# Designing a minibinder for ribosomal protein uL29

The target is large ribosomal subunit protein uL29 from Orientia tsutsugamushi.

Target sequence: MNEFKKYSDLCNIELQGLRDLLLRYKKKLFNDRFQNSVDVVNSVKNFGCLKKKIAQISTEILQRTIKKNEEEK

Starting binder sequence: SEEIERILEEVFREAGLSEELQRLITEVVRAAQNGEDPEDPAEQAAEFFSNESDEEVEAYIDAIFRLVDRLEAASS

Computed backbone of the complex, before any changes:
């Protein structure tokens, strides 16, 4: 699984790649929640990180969609 | 522009997002329209979600993709 460290790292990924990456992170969040219901400390730390990455990917997808819309006008 | 602002209002009405999330999404949209880097509002949204429930995160993602769908429909 390819990871990124900060929002600006997403700029080189195509829109379909961003959608695929989003699905991979959503799947990981779901799996970690299911597997780590007993290990509270690791669950909390991993959820925060995964939630941040999901938010960043979603935001970049929106940005790309707006820019594409503006360029096609 | 007015078209994007109308789409934002419609989606915000449907998604039931907090005022903070609505403001952050609006800032990302305006940065993208102006050719600016939306990194600051994007990072603020990420920090907001670190302390929120999975339901709030899903609501944000749902609102984003409602916006994406409508923007793509408007451009076709």
């Amino acid at each position: 699984m390819n990871e990124f460290k900060k929002y600006s790292d997403l700029c080189n990924i195509e829109l379909q790649g961003l959608r695929d990456l989003l699905l991979r992170y959503k799947k990981k969040l779901f799996n970690d929640r299911f597997q780590n219901s007993v290990d509270v400390v690791n669950s909390v730390k991993n959820f925060g990180c995964l939630k941040k990455k999901i938010a960043q990917i979603s935001t970049e997808i929106l940005q790309r969609t707006i820019k594409k819309n503006e360029e096609e006008k | 522009s007015e078209e994007i602002e109308r789409i934002l209002e419609e989606v915000f009405r449907e998604a039931g997002l907090s005022e903070e999330l609505q403001r952050l999404i609006t800032e990302v949209v305006r940065a993208a329209q102006n050719g600016e880097d939306p990194e600051d509002p994007a990072e603020q949204a990420a920090e907001f979600f670190s302390n929120e429930s999975d339901e709030e995160v899903e609501a944000y993602i749902d609102a984003i993709f409602r916006l994406v769908d409508r923007l793509e429909a408007a451009s076709s």

Every structure and binding outcome described here is computed rather than measured.

## Candidate 1

Problem: Would you expect L67→F to help this binder engage the target?

Solution: Yes, it is predicted to help. On binder helix 4, leucine touches target L62, while phenylalanine also reaches target I66. The larger ring probably covers this hydrophobic patch more fully. This candidate becomes the running best.

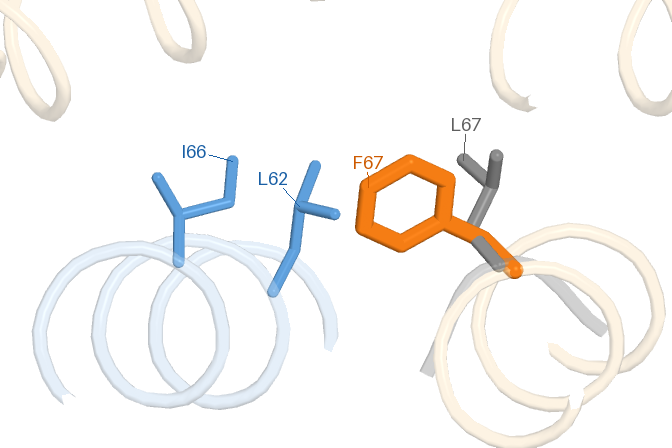
L67→F beside target L62 and I66, with the old side chain gray, the new one orange and target residues blue. Each close-up shows one of several predicted models, with close polar atoms joined by dashes; a bond that most other predictions lack is treated as absent in the text.

## Candidate 2

Problem: What happens to affinity when F49→Y + E52→G + V57→T is introduced into the binder?

Solution: Predicted affinity falls. Position 49 still meets target A55, and loop position 52 keeps its backbone hydrogen bond to target K51, but position 57 loses target I54. Polar threonine or a floppier glycine loop could be responsible, though no substitution is isolated. The running best stands.

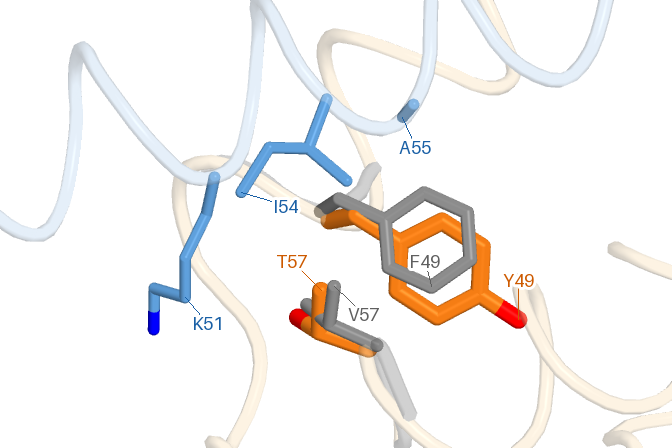
F49→Y and V57→T with target K51, I54 and A55.

## Candidate 3

Problem: Does the E5→L + D40→E variant enhance binding?

Solution: No, predicted binding is essentially unaltered. These positions, on binder helices 1 and 3, make no lasting target contact before or after. Neither substitution is kept.

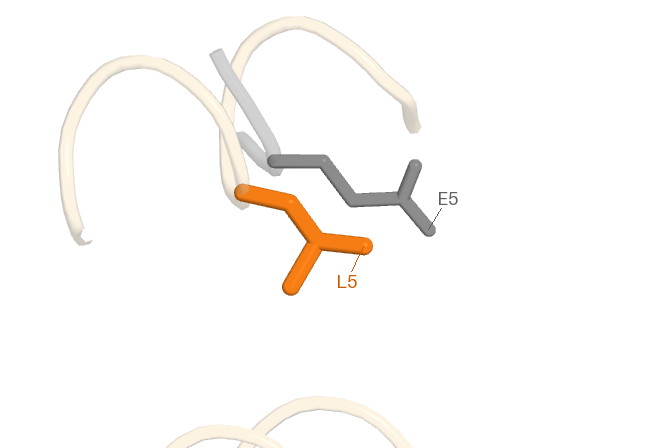
E5→L, with no target residue close enough to draw.

## Candidate 4

Problem: Would you expect E39→H to help the binder engage?

Solution: No, it is predicted to hinder engagement and is dropped. Glutamate on binder helix 3 rests against target Y7, whereas histidine finds no steady partner. That loss may loosen this edge of the interface, despite new salt bridges elsewhere.

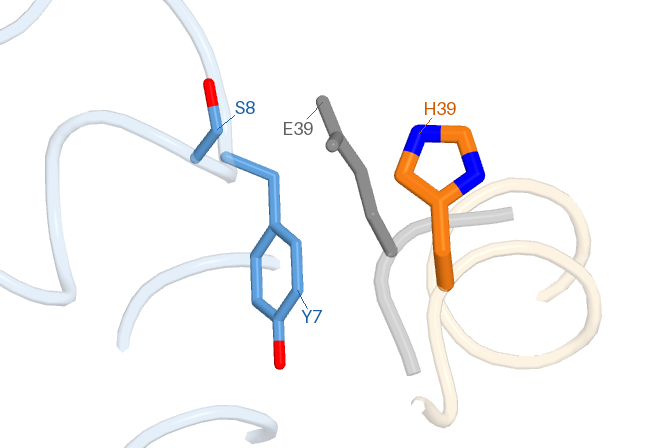
E39→H with target Y7 and S8.

## Candidate 5

Problem: What happens to affinity when the binder carries Q33→L + S50→A?

Solution: Computed affinity holds steady. On helix 2, leucine settles against target I66 and E70, which glutamine only grazes, while position 50 skims target G48 either way. The closer contact brings no evident benefit, and the running best stays.

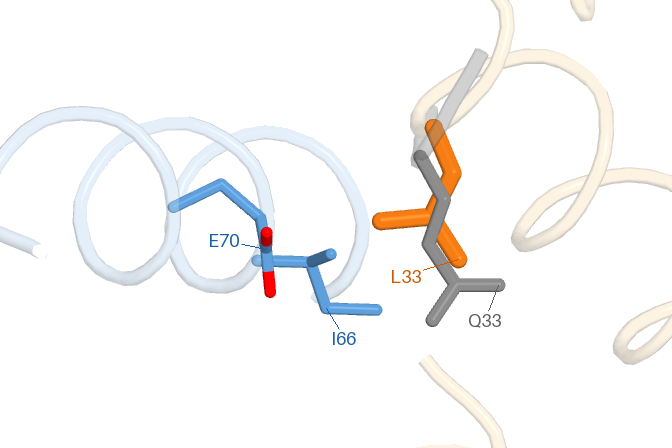
Q33→L with target I66 and E70.

## Candidate 6

Problem: Does the E43→D variant enhance binding?

Solution: No, modelled binding is about the same, so E43 stays. This helix 3 glutamate hydrogen-bonds to target Q56 and the backbone of target Y7, and the shorter aspartate loses those bonds. New contacts elsewhere, such as binder V28 with target L62, may compensate.

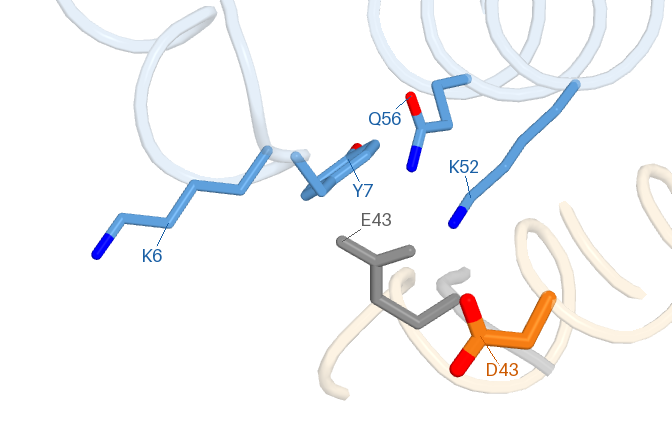
E43→D with target K6, Y7, K52 and Q56.

## Candidate 7

Problem: Would you expect D54→E + I64→R to help the binder engage?

Solution: No, predicted engagement is far weaker, and both helix 4 substitutions are discarded. Position 54 gains target F47 and keeps its salt bridge to target R33, but loses the one to target K51. Position 64 retains target S58 but loses target L62. Putting charged arginine at a hydrophobic contact is a plausible cause, although it is not tested alone.

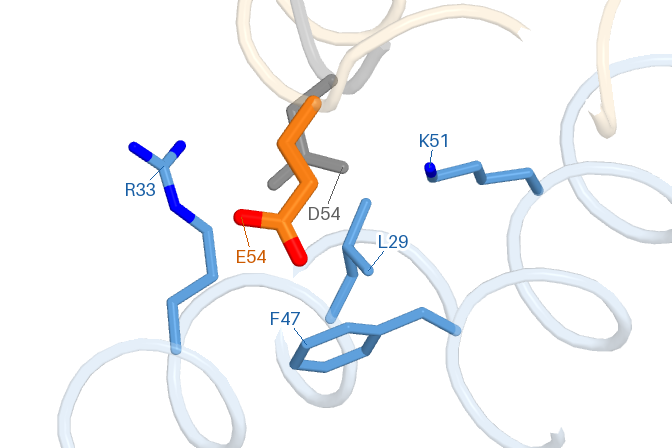
D54→E with target L29, R33, F47 and K51.

## Candidate 8

Problem: What happens to affinity when F49→L + D54→S is introduced?

Solution: Predicted affinity rises, and both substitutions join the running best. Leucine on binder helix 3 meets target A55, as phenylalanine does. Serine gives up the salt bridges to target R33 and K51, so these appear dispensable. Binder F65 also gains contact with target I61. Smaller side chains may let the helices seat better, but this comparison cannot divide the credit.

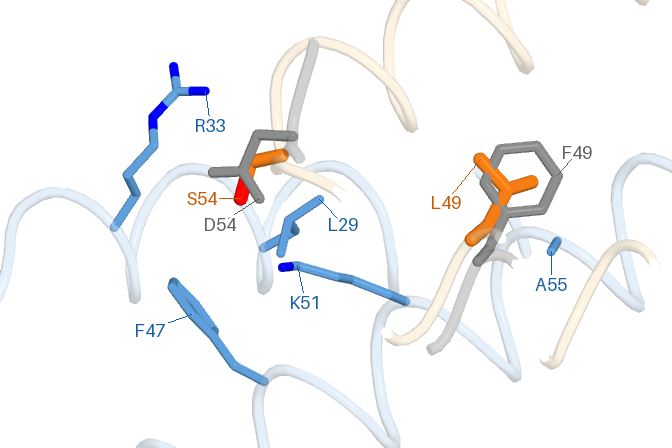
F49→L and D54→S with target L29, R33, F47, K51 and A55.

## Candidate 9

Problem: Does the E43→D + S54→A variant enhance binding?

Solution: No, computed binding hardly moves. Aspartate keeps the hydrogen bond to target Q56 but loses target Y7, while alanine leans on target L29. The effects may cancel, or each may be small. Neither substitution is carried forward.

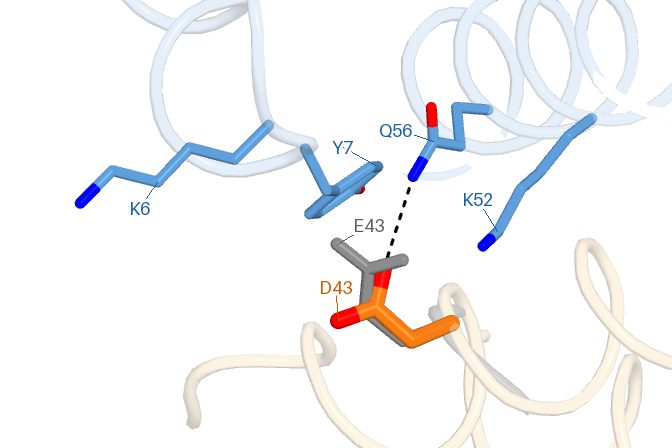
E43→D with target K6, Y7, K52 and Q56.

## Candidate 10

Problem: Would you expect L49→F to help the binder engage?

Solution: No, this reversal is predicted to hinder engagement, so leucine stays. Both residues touch target A55, so the direct contact does not explain the difference. The bulkier ring may shift the fit, since binder Y60 loses target A55 and binder F65 loses target I61.

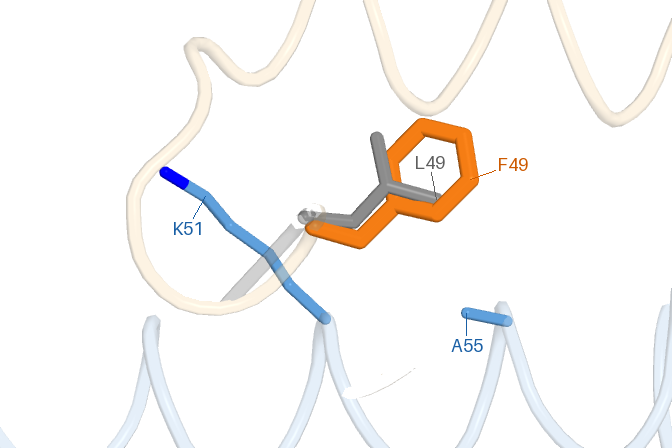
L49→F with target K51 and A55.

## Candidate 11

Problem: What happens to affinity when the binder carries A32→I + E55→R?

Solution: Predicted affinity holds steady, leaving the running best unchanged. Isoleucine on helix 2 keeps target Q63 and I66 and adds target K67. Arginine on helix 4 forfeits a salt bridge to target R33 and brings a like charge near it. Gain and loss may offset each other.

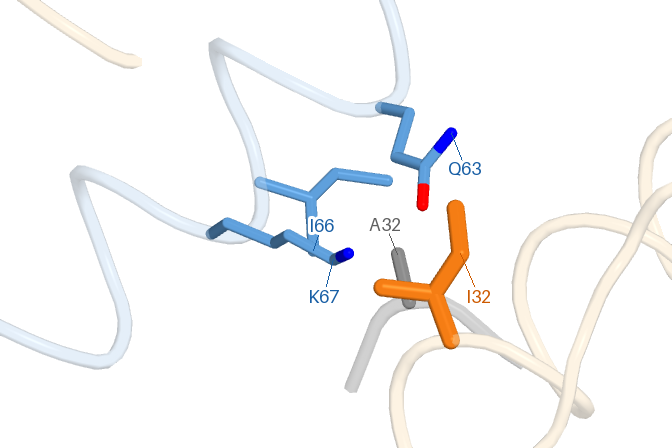
A32→I with target Q63, I66 and K67.

## Candidate 12

Problem: Does the S54→A variant enhance binding?

Solution: No, modelled binding is much the same. Alanine sits against target L29 and R33, which serine merely brushes, and binder S50 gains a backbone hydrogen bond to target K51. These gains seem insufficient on their own, and the running best keeps serine.

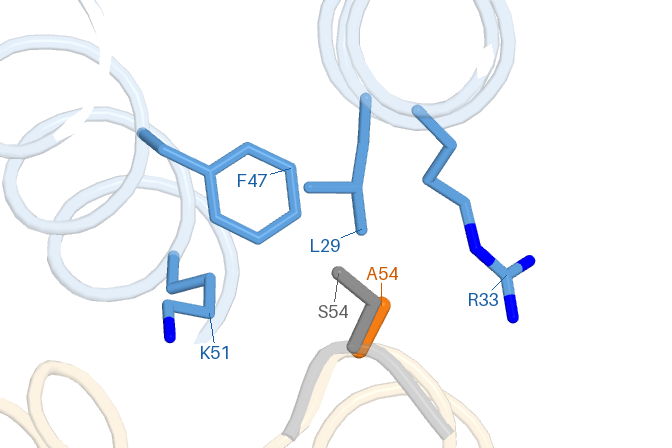
S54→A with target L29, R33, F47 and K51.

## Candidate 13

Problem: Would you expect E47→D + S50→A to help the binder engage?

Solution: No, predicted engagement seems unaffected. On helix 3, either acid at 47 forms a salt bridge with target K52, and either small residue at 50 lies against target G48. These conservative substitutions are not adopted.

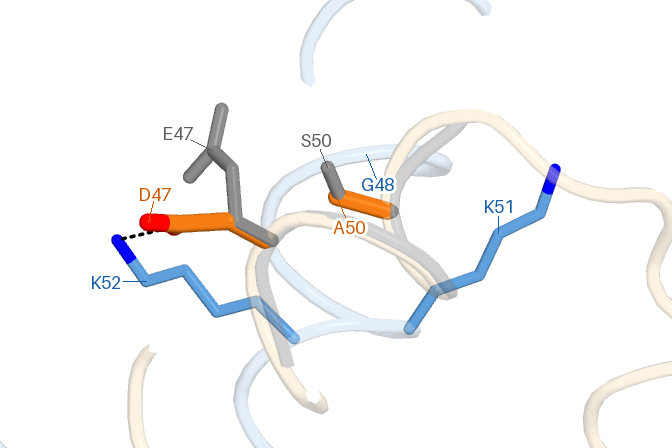
E47→D and S50→A with target G48, K51 and K52.

## Candidate 14

Problem: What happens to affinity when A45→M is introduced?

Solution: Computed affinity stays level, and alanine remains. Methionine extends from helix 3 onto target A55, which alanine scarcely reaches. Meanwhile binder E43 loses its hydrogen bonds to target Y7 and Q56, perhaps offsetting any gain.

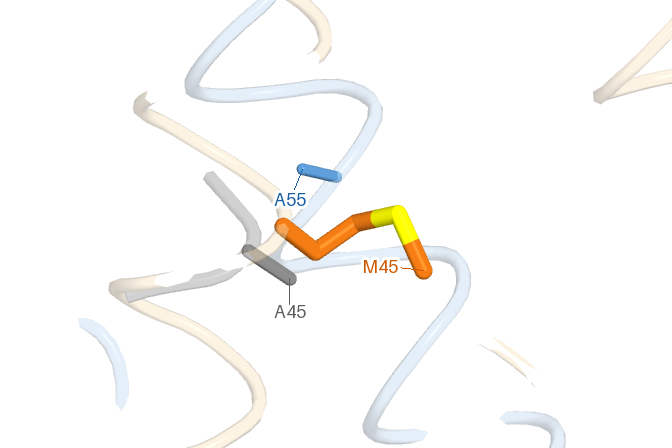
A45→M with target A55.

## Candidate 15

Problem: Does the S50→A + S54→A + S75→M variant enhance binding?

Solution: Yes, it enhances predicted binding and becomes the running best. Binder A50 keeps target G48 and adds a backbone hydrogen bond to target K51, while binder A54 fits more closely against target L29 and R33. At the end of helix 4, position 75 trades a hydrogen bond to target N69 for packing against target K68 and N69.

Methionine's flexible, nonpolar chain may suit the hydrocarbon stem of the lysine. It is a likely contributor, since earlier candidates with these alanines are neutral, but the substitutions could also act together.

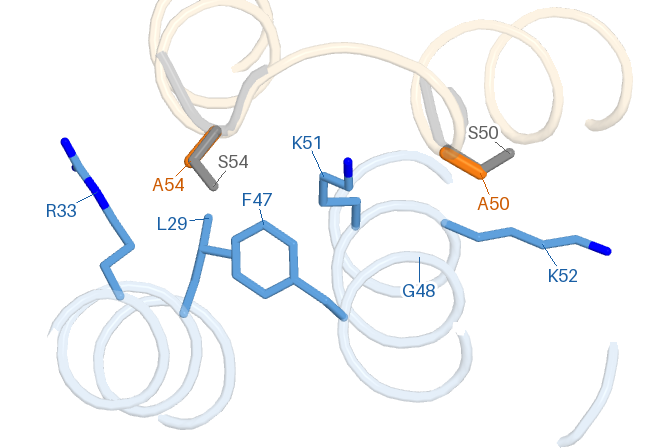
S50→A and S54→A with target L29, R33, G48 and K51.

## Candidate 16

Problem: Would you expect A32→L + F67→Y to help the binder engage?

Solution: No, it is predicted to hinder engagement severely, and neither substitution is kept. Leucine adds target L62 to alanine's contacts, while tyrosine retains target L62 but loses target I66. Crowding or a hydroxyl on this hydrophobic patch could be responsible, and the two cannot be separated here.

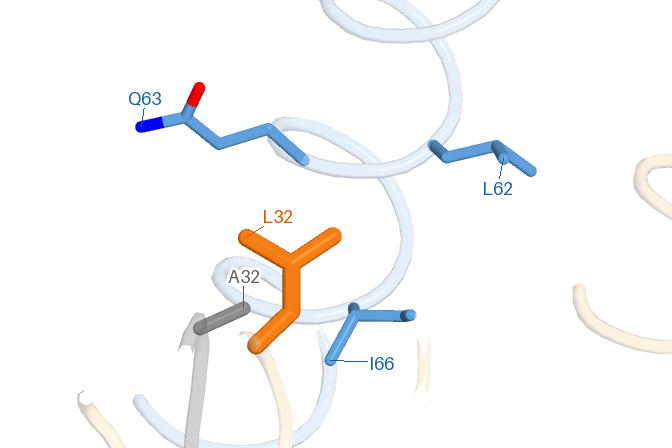
A32→L with target L62, Q63 and I66.

## Candidate 17

Problem: What happens to affinity when A42→W is introduced?

Solution: Predicted affinity falls sharply, so alanine stays. On helix 3, it nestles against target Y7 and T59. Tryptophan also reaches target L10 and Q56, hydrogen-bonding to the latter's backbone, but binder E43 loses target Y7 and binder Y60 loses target A55. Despite its added contacts, the large ring probably disturbs a close fit.

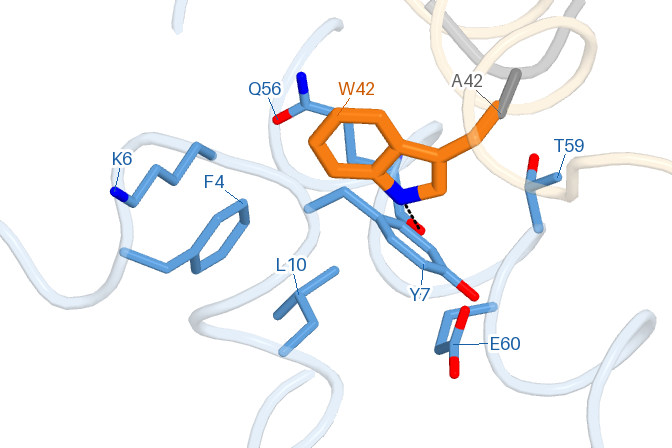
A42→W with target Y7, L10, Q56 and T59.

## The overall best design

Candidate 15 is the overall best, with far better predicted binding than the starting design. It carries F49→L + S50→A + D54→A + L67→F + S75→M.

Final binder sequence: SEEIERILEEVFREAGLSEELQRLITEVVRAAQNGEDPEDPAEQAAEFLANESAEEVEAYIDAIFRFVDRLEAAMS

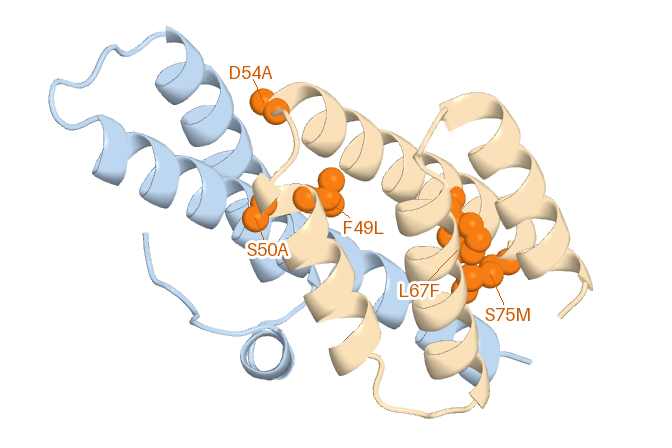
The final complex, with the target pale blue, the binder pale orange and side chains that differ from the start as orange spheres.

## What this target wants from a binder

The predictions favor a largely hydrophobic face on binder helix 4. Binder V57, I61, I64 and F65 cover target I54, L62, L22 and I61, and phenylalanine at 67 spans target L62 and I66. Methionine at 75 is favored in combination with alanines at 50 and 54.

On binder helix 3, the predictions favor glutamate over histidine at 39, a small residue at 42, and leucine over phenylalanine at 49. Binder E43 and E47 supply polar contacts with target Q56 and K52, though both tolerate aspartate. Salt bridges from binder position 54 appear unnecessary.

The clearest thing to avoid is great bulk at binder position 42. The predictions also strongly disfavor D54→E + I64→R and A32→L + F67→Y, and plainly disfavor F49→Y + E52→G + V57→T. Each of these combinations puts charge or a hydroxyl at a hydrophobic contact, which suggests keeping those positions nonpolar.